# Mutating a minibinder against a flavin reductase

An isoleucine stands out on one strand of the flavin reductase from Ktedonobacter sp., offering a greasy surface close to a glycine-containing loop and acidic side chains. A helical minibinder of 93 residues is modelled against this site. All structures and binding effects described here are predictions, and none comes from measurement.

Target: MDANAKKQVLRTFTYGLYAISCANEGEVNIFTANWLTQVSFDPPLIAVSIENTSKSLPMILRSRIFTINVLRAGGRELAGKLGKSAMQHPDKLASIGFDIGANGCPILHEALAWVACEVRHATETGDSTLVVGEVVDVGILGEGQSLTMSEAGFKHAG

Starting binder: GRRLTPQEGLEVLKNLFKYFRENGDEEGLELLRRLVRRNAPALNEALLAVFKEAEREGRTLSPKEALEIMAEFFRENGEEEAAREVEEFLRSQ

In silico complex, binder last:
Amino acid sequence: MDANAKKQVLRTFTYGLYAISCANEGEVNIFTANWLTQVSFDPPLIAVSIENTSKSLPMILRSRIFTINVLRAGGRELAGKLGKSAMQHPDKLASIGFDIGANGCPILHEALAWVACEVRHATETGDSTLVVGEVVDVGILGEGQSLTMSEAGFKHAG
Amino acid sequence: GRRLTPQEGLEVLKNLFKYFRENGDEEGLELLRRLVRRNAPALNEALLAVFKEAEREGRTLSPKEALEIMAEFFRENGEEEAAREVEEFLRSQ
């Protein structure tokens, strides 16, 4: 299989861009994700694929909660900050405004909307883990369009 | 007059979890878990009250002192079940 063709083709998919927040015993983290989709109406389920090397994955699996922050169109710079590794940038949260949601996960002040989830199951998928969460609460913070990978100019596929 | 950040309250919470975990205090751990499950925003505000008092006194407060401040905060802000749970835990020590 041609590696360049694979990357090119898989990057033609339409990807949203979200900030997933998590919390476990007073520790919080936020990271960006574009491998996210609704996978059920009843119960309302969201699947998100999280790299196995992520600091947040063990936090989410232990606490069994996470919150999806829907990022706003025009939010590329914020998304860039949130996408940096917590190991390399342990202070990235210091400059980012957030409130503590009812489940303990950060809700970004600049988010368009948020979705609180409870983990129902998780399955290893090669170098990642597919986490399936049930939507248990939602909120709307603003109006407008959500941020996409296309607008942000980020490439994380292929 | 500066606004405290959620991170400041979370640090207090993390230290309380660490303290109870390191001392094998399962009752204290369960108290904290119940407070988080009930209403994390109210808990975070109580923890900010602890952080503010520690900052005013220029020292780290003990877990007992932190819980006493949290119970008073919950009581003053209409969080009566949370206040009662913390007060009952403190009496059992």

Initially, the binder's first helix runs along target L93, F98, I100, V28, G26 and E25, while its third meets I100, G101 and A102. Each mutant is compared with the parent sequence, the best design up to that point. Mutated positions always belong to the binder.

## Q to M at position 7, L to A at 10, N to Y at 44

Q7 rests on target L93 and F98, L10 on target V28 and I100, and N44 on that same isoleucine. The mutant complex is likely far looser than the parent's. No reliable binding mode emerges, perhaps because alanine leaves a hydrophobic gap or tyrosine crowds the isoleucine.

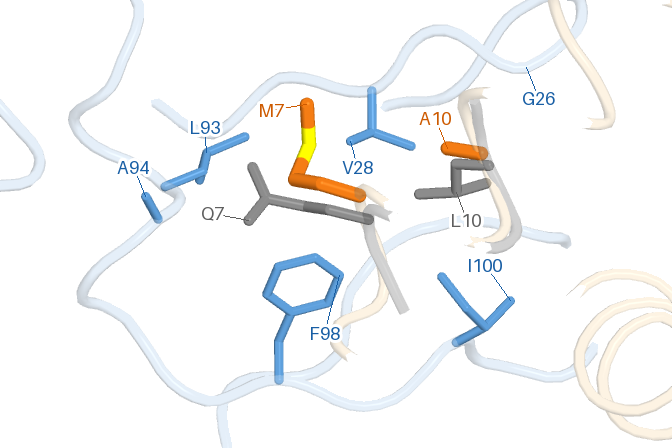
Q to M at 7 and L to A at 10, overlaid on the parent pose near target V28, L93, F98 and I100, with old side chains gray, new ones orange and target residues blue. Here and below, any dashes link polar atoms that lie close in one sampled model; the text follows the consensus of the predictions, so the two can differ.

## L to V at position 10, F to Y at 17, R to H at 21

L10 covers target V28 and I100, while F17 leans on target E25 and R21 forms a salt bridge with it. These mutations are predicted to render the binder much less potent, with no dependable pose. Valine's shorter reach and histidine's mostly neutral ring may both contribute.

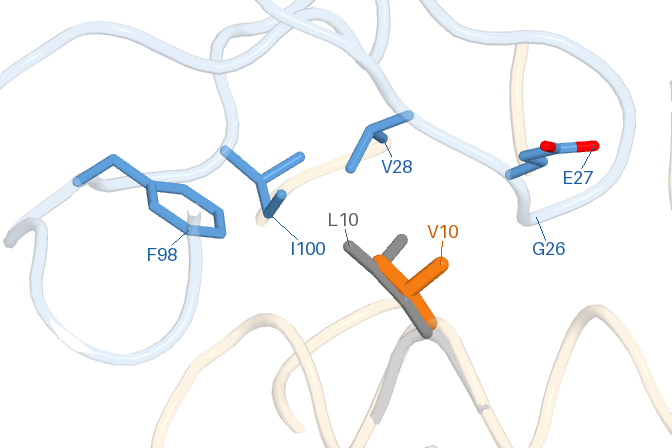
L to V at 10, overlaid on the parent pose near target V28, F98 and I100.

## Q to N at position 7, L to F at 13, R to Y at 33

Q7 contacts target L93 and F98, L13 lies against target G26, and R33, in the second helix, grazes target E25. The computed association is strongly disfavored, and its geometry is uncertain. Bulky rings may fit poorly against this loop.

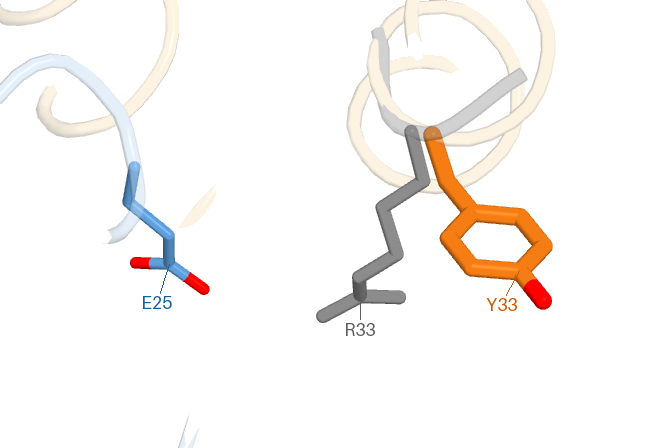
R to Y at 33, overlaid on the parent pose beside target E25.

## L to H at position 10, K to H at 14, N to S at 44

L10 touches target V28 and I100, K14 target G26, and N44 target I100. As for this mutant, it ends up binding worse in the model, and in a different pose. H10 and H14 hydrogen-bond to the backbone of target N103 and I100, respectively, while S44 brushes target G26. These polar contacts apparently fail to repay the original packing.

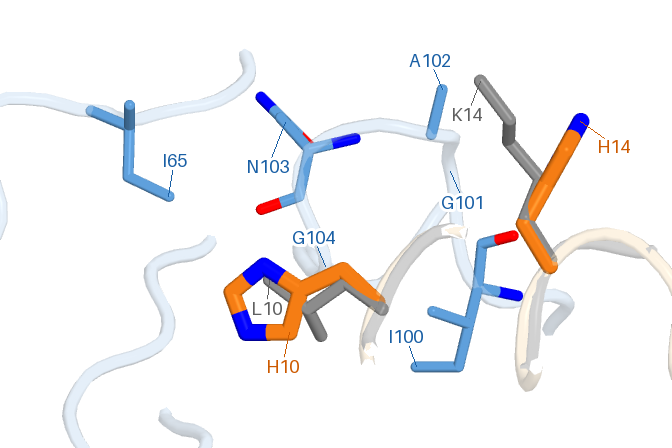
L to H at 10 and K to H at 14 near target I100 through G104, with the parent overlaid on the new pose.

## L to A at position 29, V to Y at 36, T to K at 60

V36, in the second helix, only skims target A102, and L29 and T60 make no lasting target contact. The mutant complex is likely tighter, and this becomes the parent sequence.

Y36 lies against target G104 and hydrogen-bonds to its backbone, while A29 and K60 stay out of contact. Glycine leaves the backbone accessible to a ring bearing a hydroxyl, so tyrosine is a plausible source of the gain, although the mutations arrive together.

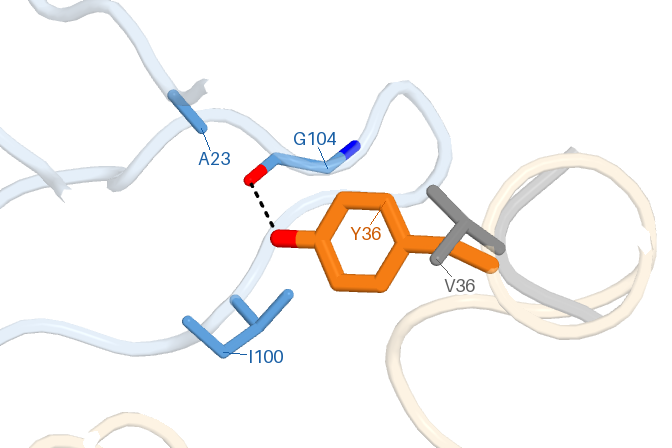
V to Y at 36 near target A23, I100 and G104.

## Q to Y at position 7, K to N at 14, F to K at 17

In the current parent, Q7 hydrogen-bonds to the backbone of target L93, K14 pairs with target E27, and F17 rests on target E25. The mutations are expected to render the binder far less potent, and no trustworthy pose remains. Asparagine cannot keep the salt bridge, and tyrosine may be too large for glutamine's place.

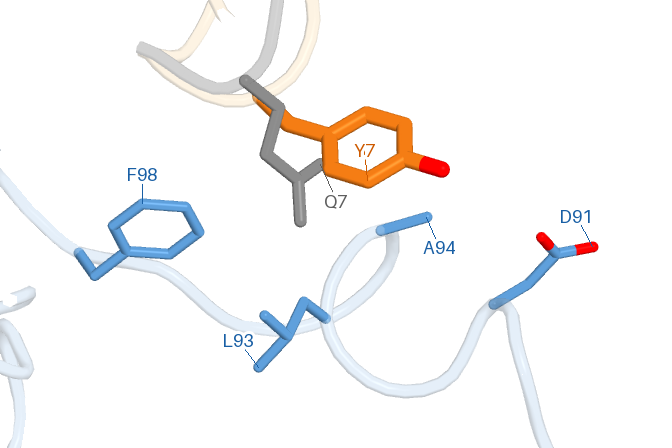
Q to Y at 7 near target D91, L93, A94 and F98.

## L to F at position 10, F to Y at 17, Y to L at 36

L10 nestles among target V28, F98 and I100, F17 meets target E25, and Y36 bonds to target G104. Predicted association is heavily disfavored, with no settled placement. Leucine lacks the hydroxyl, and phenylalanine may overfill the hydrophobic patch.

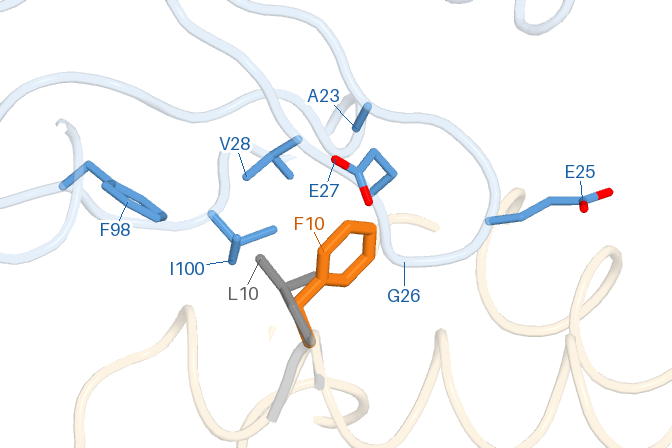
L to F at 10, overlaid on the parent pose near target V28, F98 and I100.

## L to V at position 47

L47, in the third helix, has no persistent contact with the target. With this mutation, the binder ends up binding much worse in the prediction. V47 is also out of contact, so the interface offers no explanation. Valine favors helices less than leucine and may unsettle the binder's own fold.

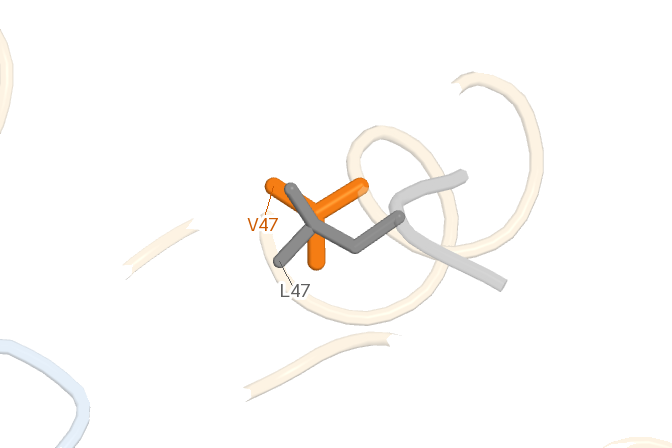
L to V at 47, with no target residue close enough to draw.

## R to M at position 21, R to K at 33, N to S at 44

Both arginines form salt bridges with target E25, and N44 touches target I100. The complex is likely much looser and cannot be modelled with confidence. Methionine removes a positive charge, and lysine may not reproduce arginine's reach.

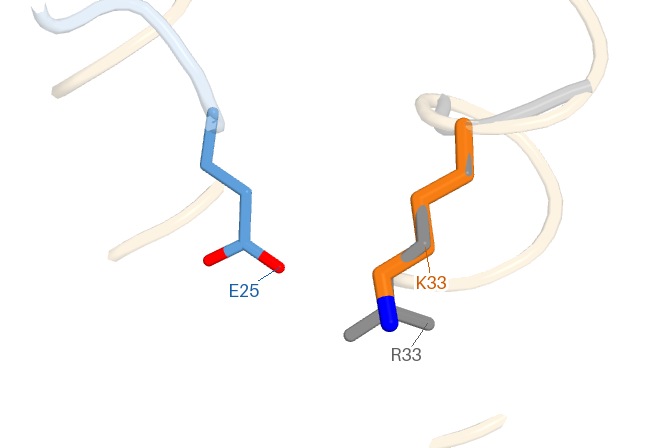
R to K at 33, overlaid on the parent pose beside target E25.

## Y to I at position 36

Y36 supplies both packing and a backbone hydrogen bond at target G104. This mutation alone renders the binder far less potent by prediction, leaving no reliable pose. Isoleucine has neither tyrosine's length nor its hydroxyl, which supports a role for that contact. The explanation is incomplete, however, since the starting binder holds a pose with the similar valine here.

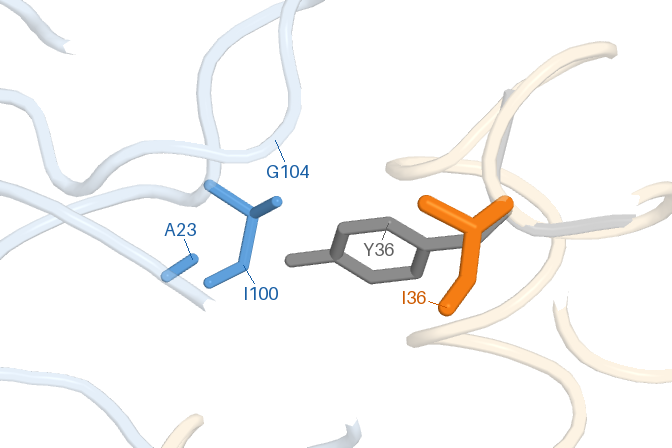
Y to I at 36, overlaid on the parent pose near target A23, I100 and G104.

## N to D at position 15

N15 sits in the first helix without steadily touching the target. The mutant's computed association is favored, and it becomes the parent sequence. D15 gains no stable contact, so any benefit is presumably indirect, perhaps through charge interactions within the binder.

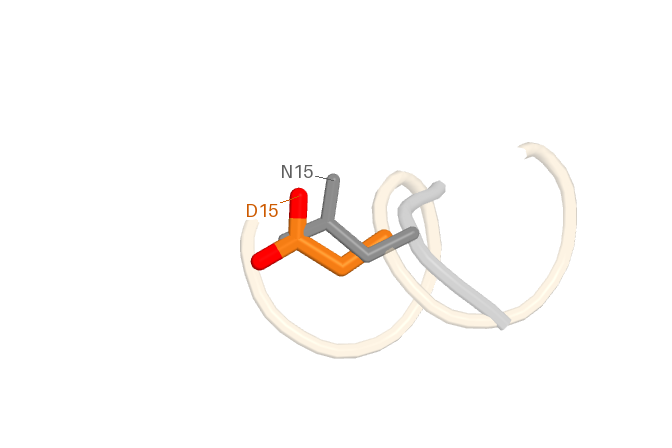
N to D at 15, with no target residue close enough to draw.

## L to Q at position 10, F to N at 17, R to A at 21

L10 contacts target G26, V28, F98 and I100, while F17 and R21 engage target E25. The binder is expected to end up binding far worse, and its placement is unresolved. A polar amide probably suits the hydrophobic patch poorly, and alanine forfeits a salt bridge.

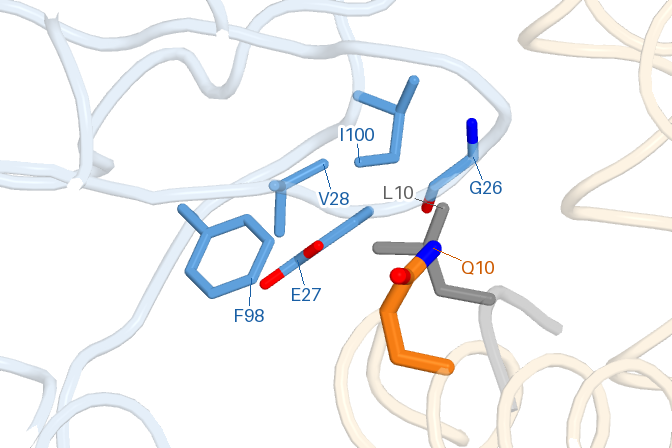
L to Q at 10 near target G26, V28, F98 and I100.

## E to K at position 11, R to E at 34, L to K at 48

These residues, one in each of the first three helices, lack sustained target contacts. The mutant complex is likely tighter, and all the mutations are carried forward. The new side chains also stay off the target, but binder P41 now reaches target I100. Redistributed charge may subtly reseat the helices, though no single mutation can be credited.

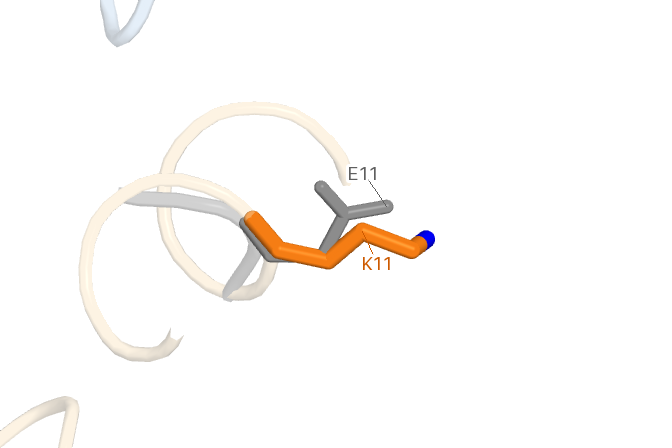
E to K at 11, with no target residue close enough to draw.

## R to S at position 21, Y to Q at 36, P to Y at 41

R21 pairs with target E25, Y36 bonds to target G104, and P41 fits against target I100, G101 and A102. The mutations render the binder much less potent in the model.

S21 loses contact, and Q36 and Y41 merely graze the target. Binder L10 picks up target G26, and binder A40 makes a backbone hydrogen bond with target A102, but these seem poor compensation for the lost salt bridge and close packing.

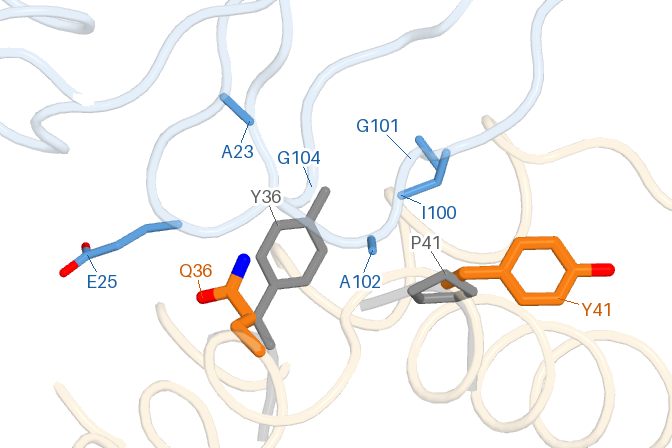
P to Y at 41 and Y to Q at 36 near target E25, I100, G101, A102 and G104.

## Q to E at position 7, L to M at 13, R to P at 33

Q7 hydrogen-bonds to the backbone of target L93 and I96, L13 meets target G26, and R33 pairs with target E25. Association is predicted to be strongly disfavored, without a credible pose. Glutamate lacks glutamine's hydrogen-bond donor, while proline removes the charge and may distort the second helix.

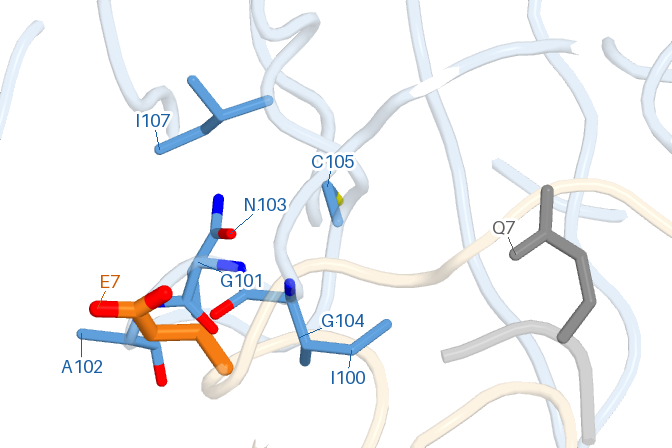
Q to E at 7, overlaid on the parent pose, with target I100 through C105 and I107 drawn.

## P to F at position 6, K to Y at 14, R to Q at 21

P6 sits against target F98 and I100, and K14 and R21 pair with target E27 and E25, respectively. This mutant ends up with much worse modelled binding and no well-defined pose. Removing positive charges beside the glutamates is a plausible cause, as is crowding by phenylalanine.

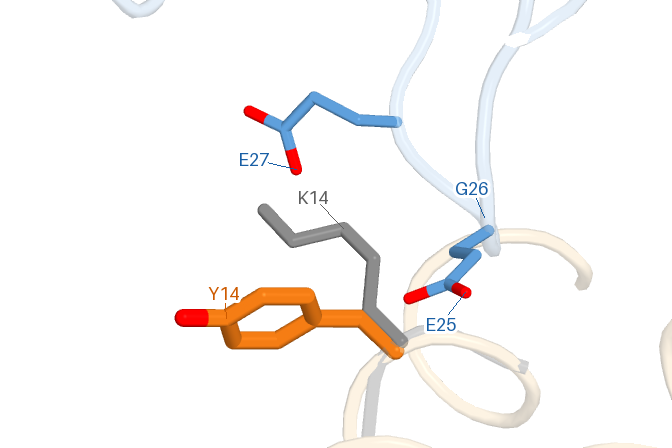
K to Y at 14, overlaid on the parent pose near target E25, G26 and E27.

## Q to I at position 7, K to V at 14, Y to D at 36

Q7 bonds to the backbone of target L93 and I96, K14 pairs with target E27, and Y36 holds target G104. The complex is likely far looser, and its arrangement is indeterminate. Isoleucine and valine cannot keep those polar interactions, and aspartate is probably too short to replace tyrosine.

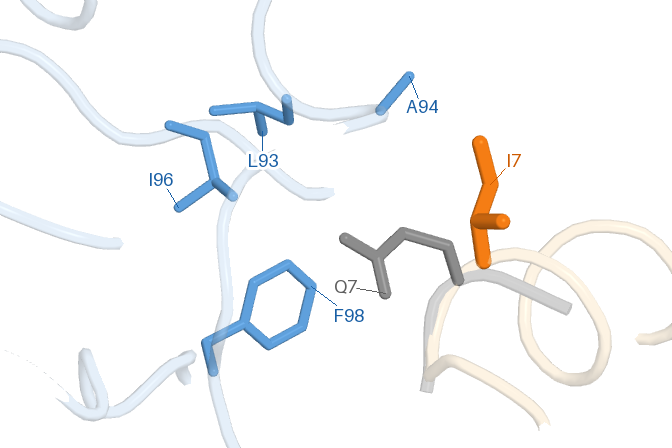
Q to I at 7, overlaid on the parent pose near target L93, A94, I96 and F98.

## The resulting binder and the preferences of the site

The best design combines K11, D15, A29, E34, Y36, K48 and K60. It is predicted to bind far better than the starting binder, through a confidently modelled interface.

Final binder: GRRLTPQEGLKVLKDLFKYFRENGDEEGAELLRELYRRNAPALNEALKAVFKEAEREGRKLSPKEALEIMAEFFRENGEEEAAREVEEFLRSQ

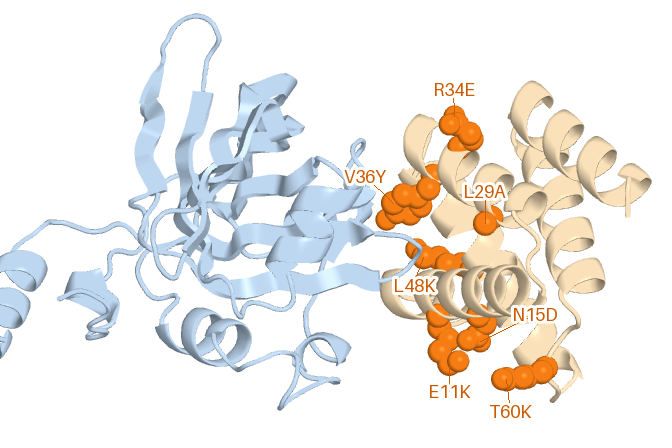
The final complex, with the target pale blue, the binder pale orange and side chains that differ from the start as orange spheres.

The predictions favor compact nonpolar side chains around target V28, F98 and I100, supplied by binder P6, L10 and P41, with N44 alongside. The target's acidic loop is best matched by long positive side chains, K14 for E27 and R21 and R33 for E25, with binder L13 and F17 packing against it. Exposed target backbone suits hydrogen-bond donors, glutamine at binder position 7 for L93 and I96, and tyrosine at 36 for G104.

The models argue against resizing L10 or making it polar, removing the salt-bridging charges, or replacing Q7, although these lessons rest on combined mutations. Single mutations specifically disfavor isoleucine at 36 and valine at 47, and favor aspartate at 15. Of the retained mutations, only Y36 steadily touches the target, so the predictions favor preserving the existing contacts while cautiously adjusting the helices behind them.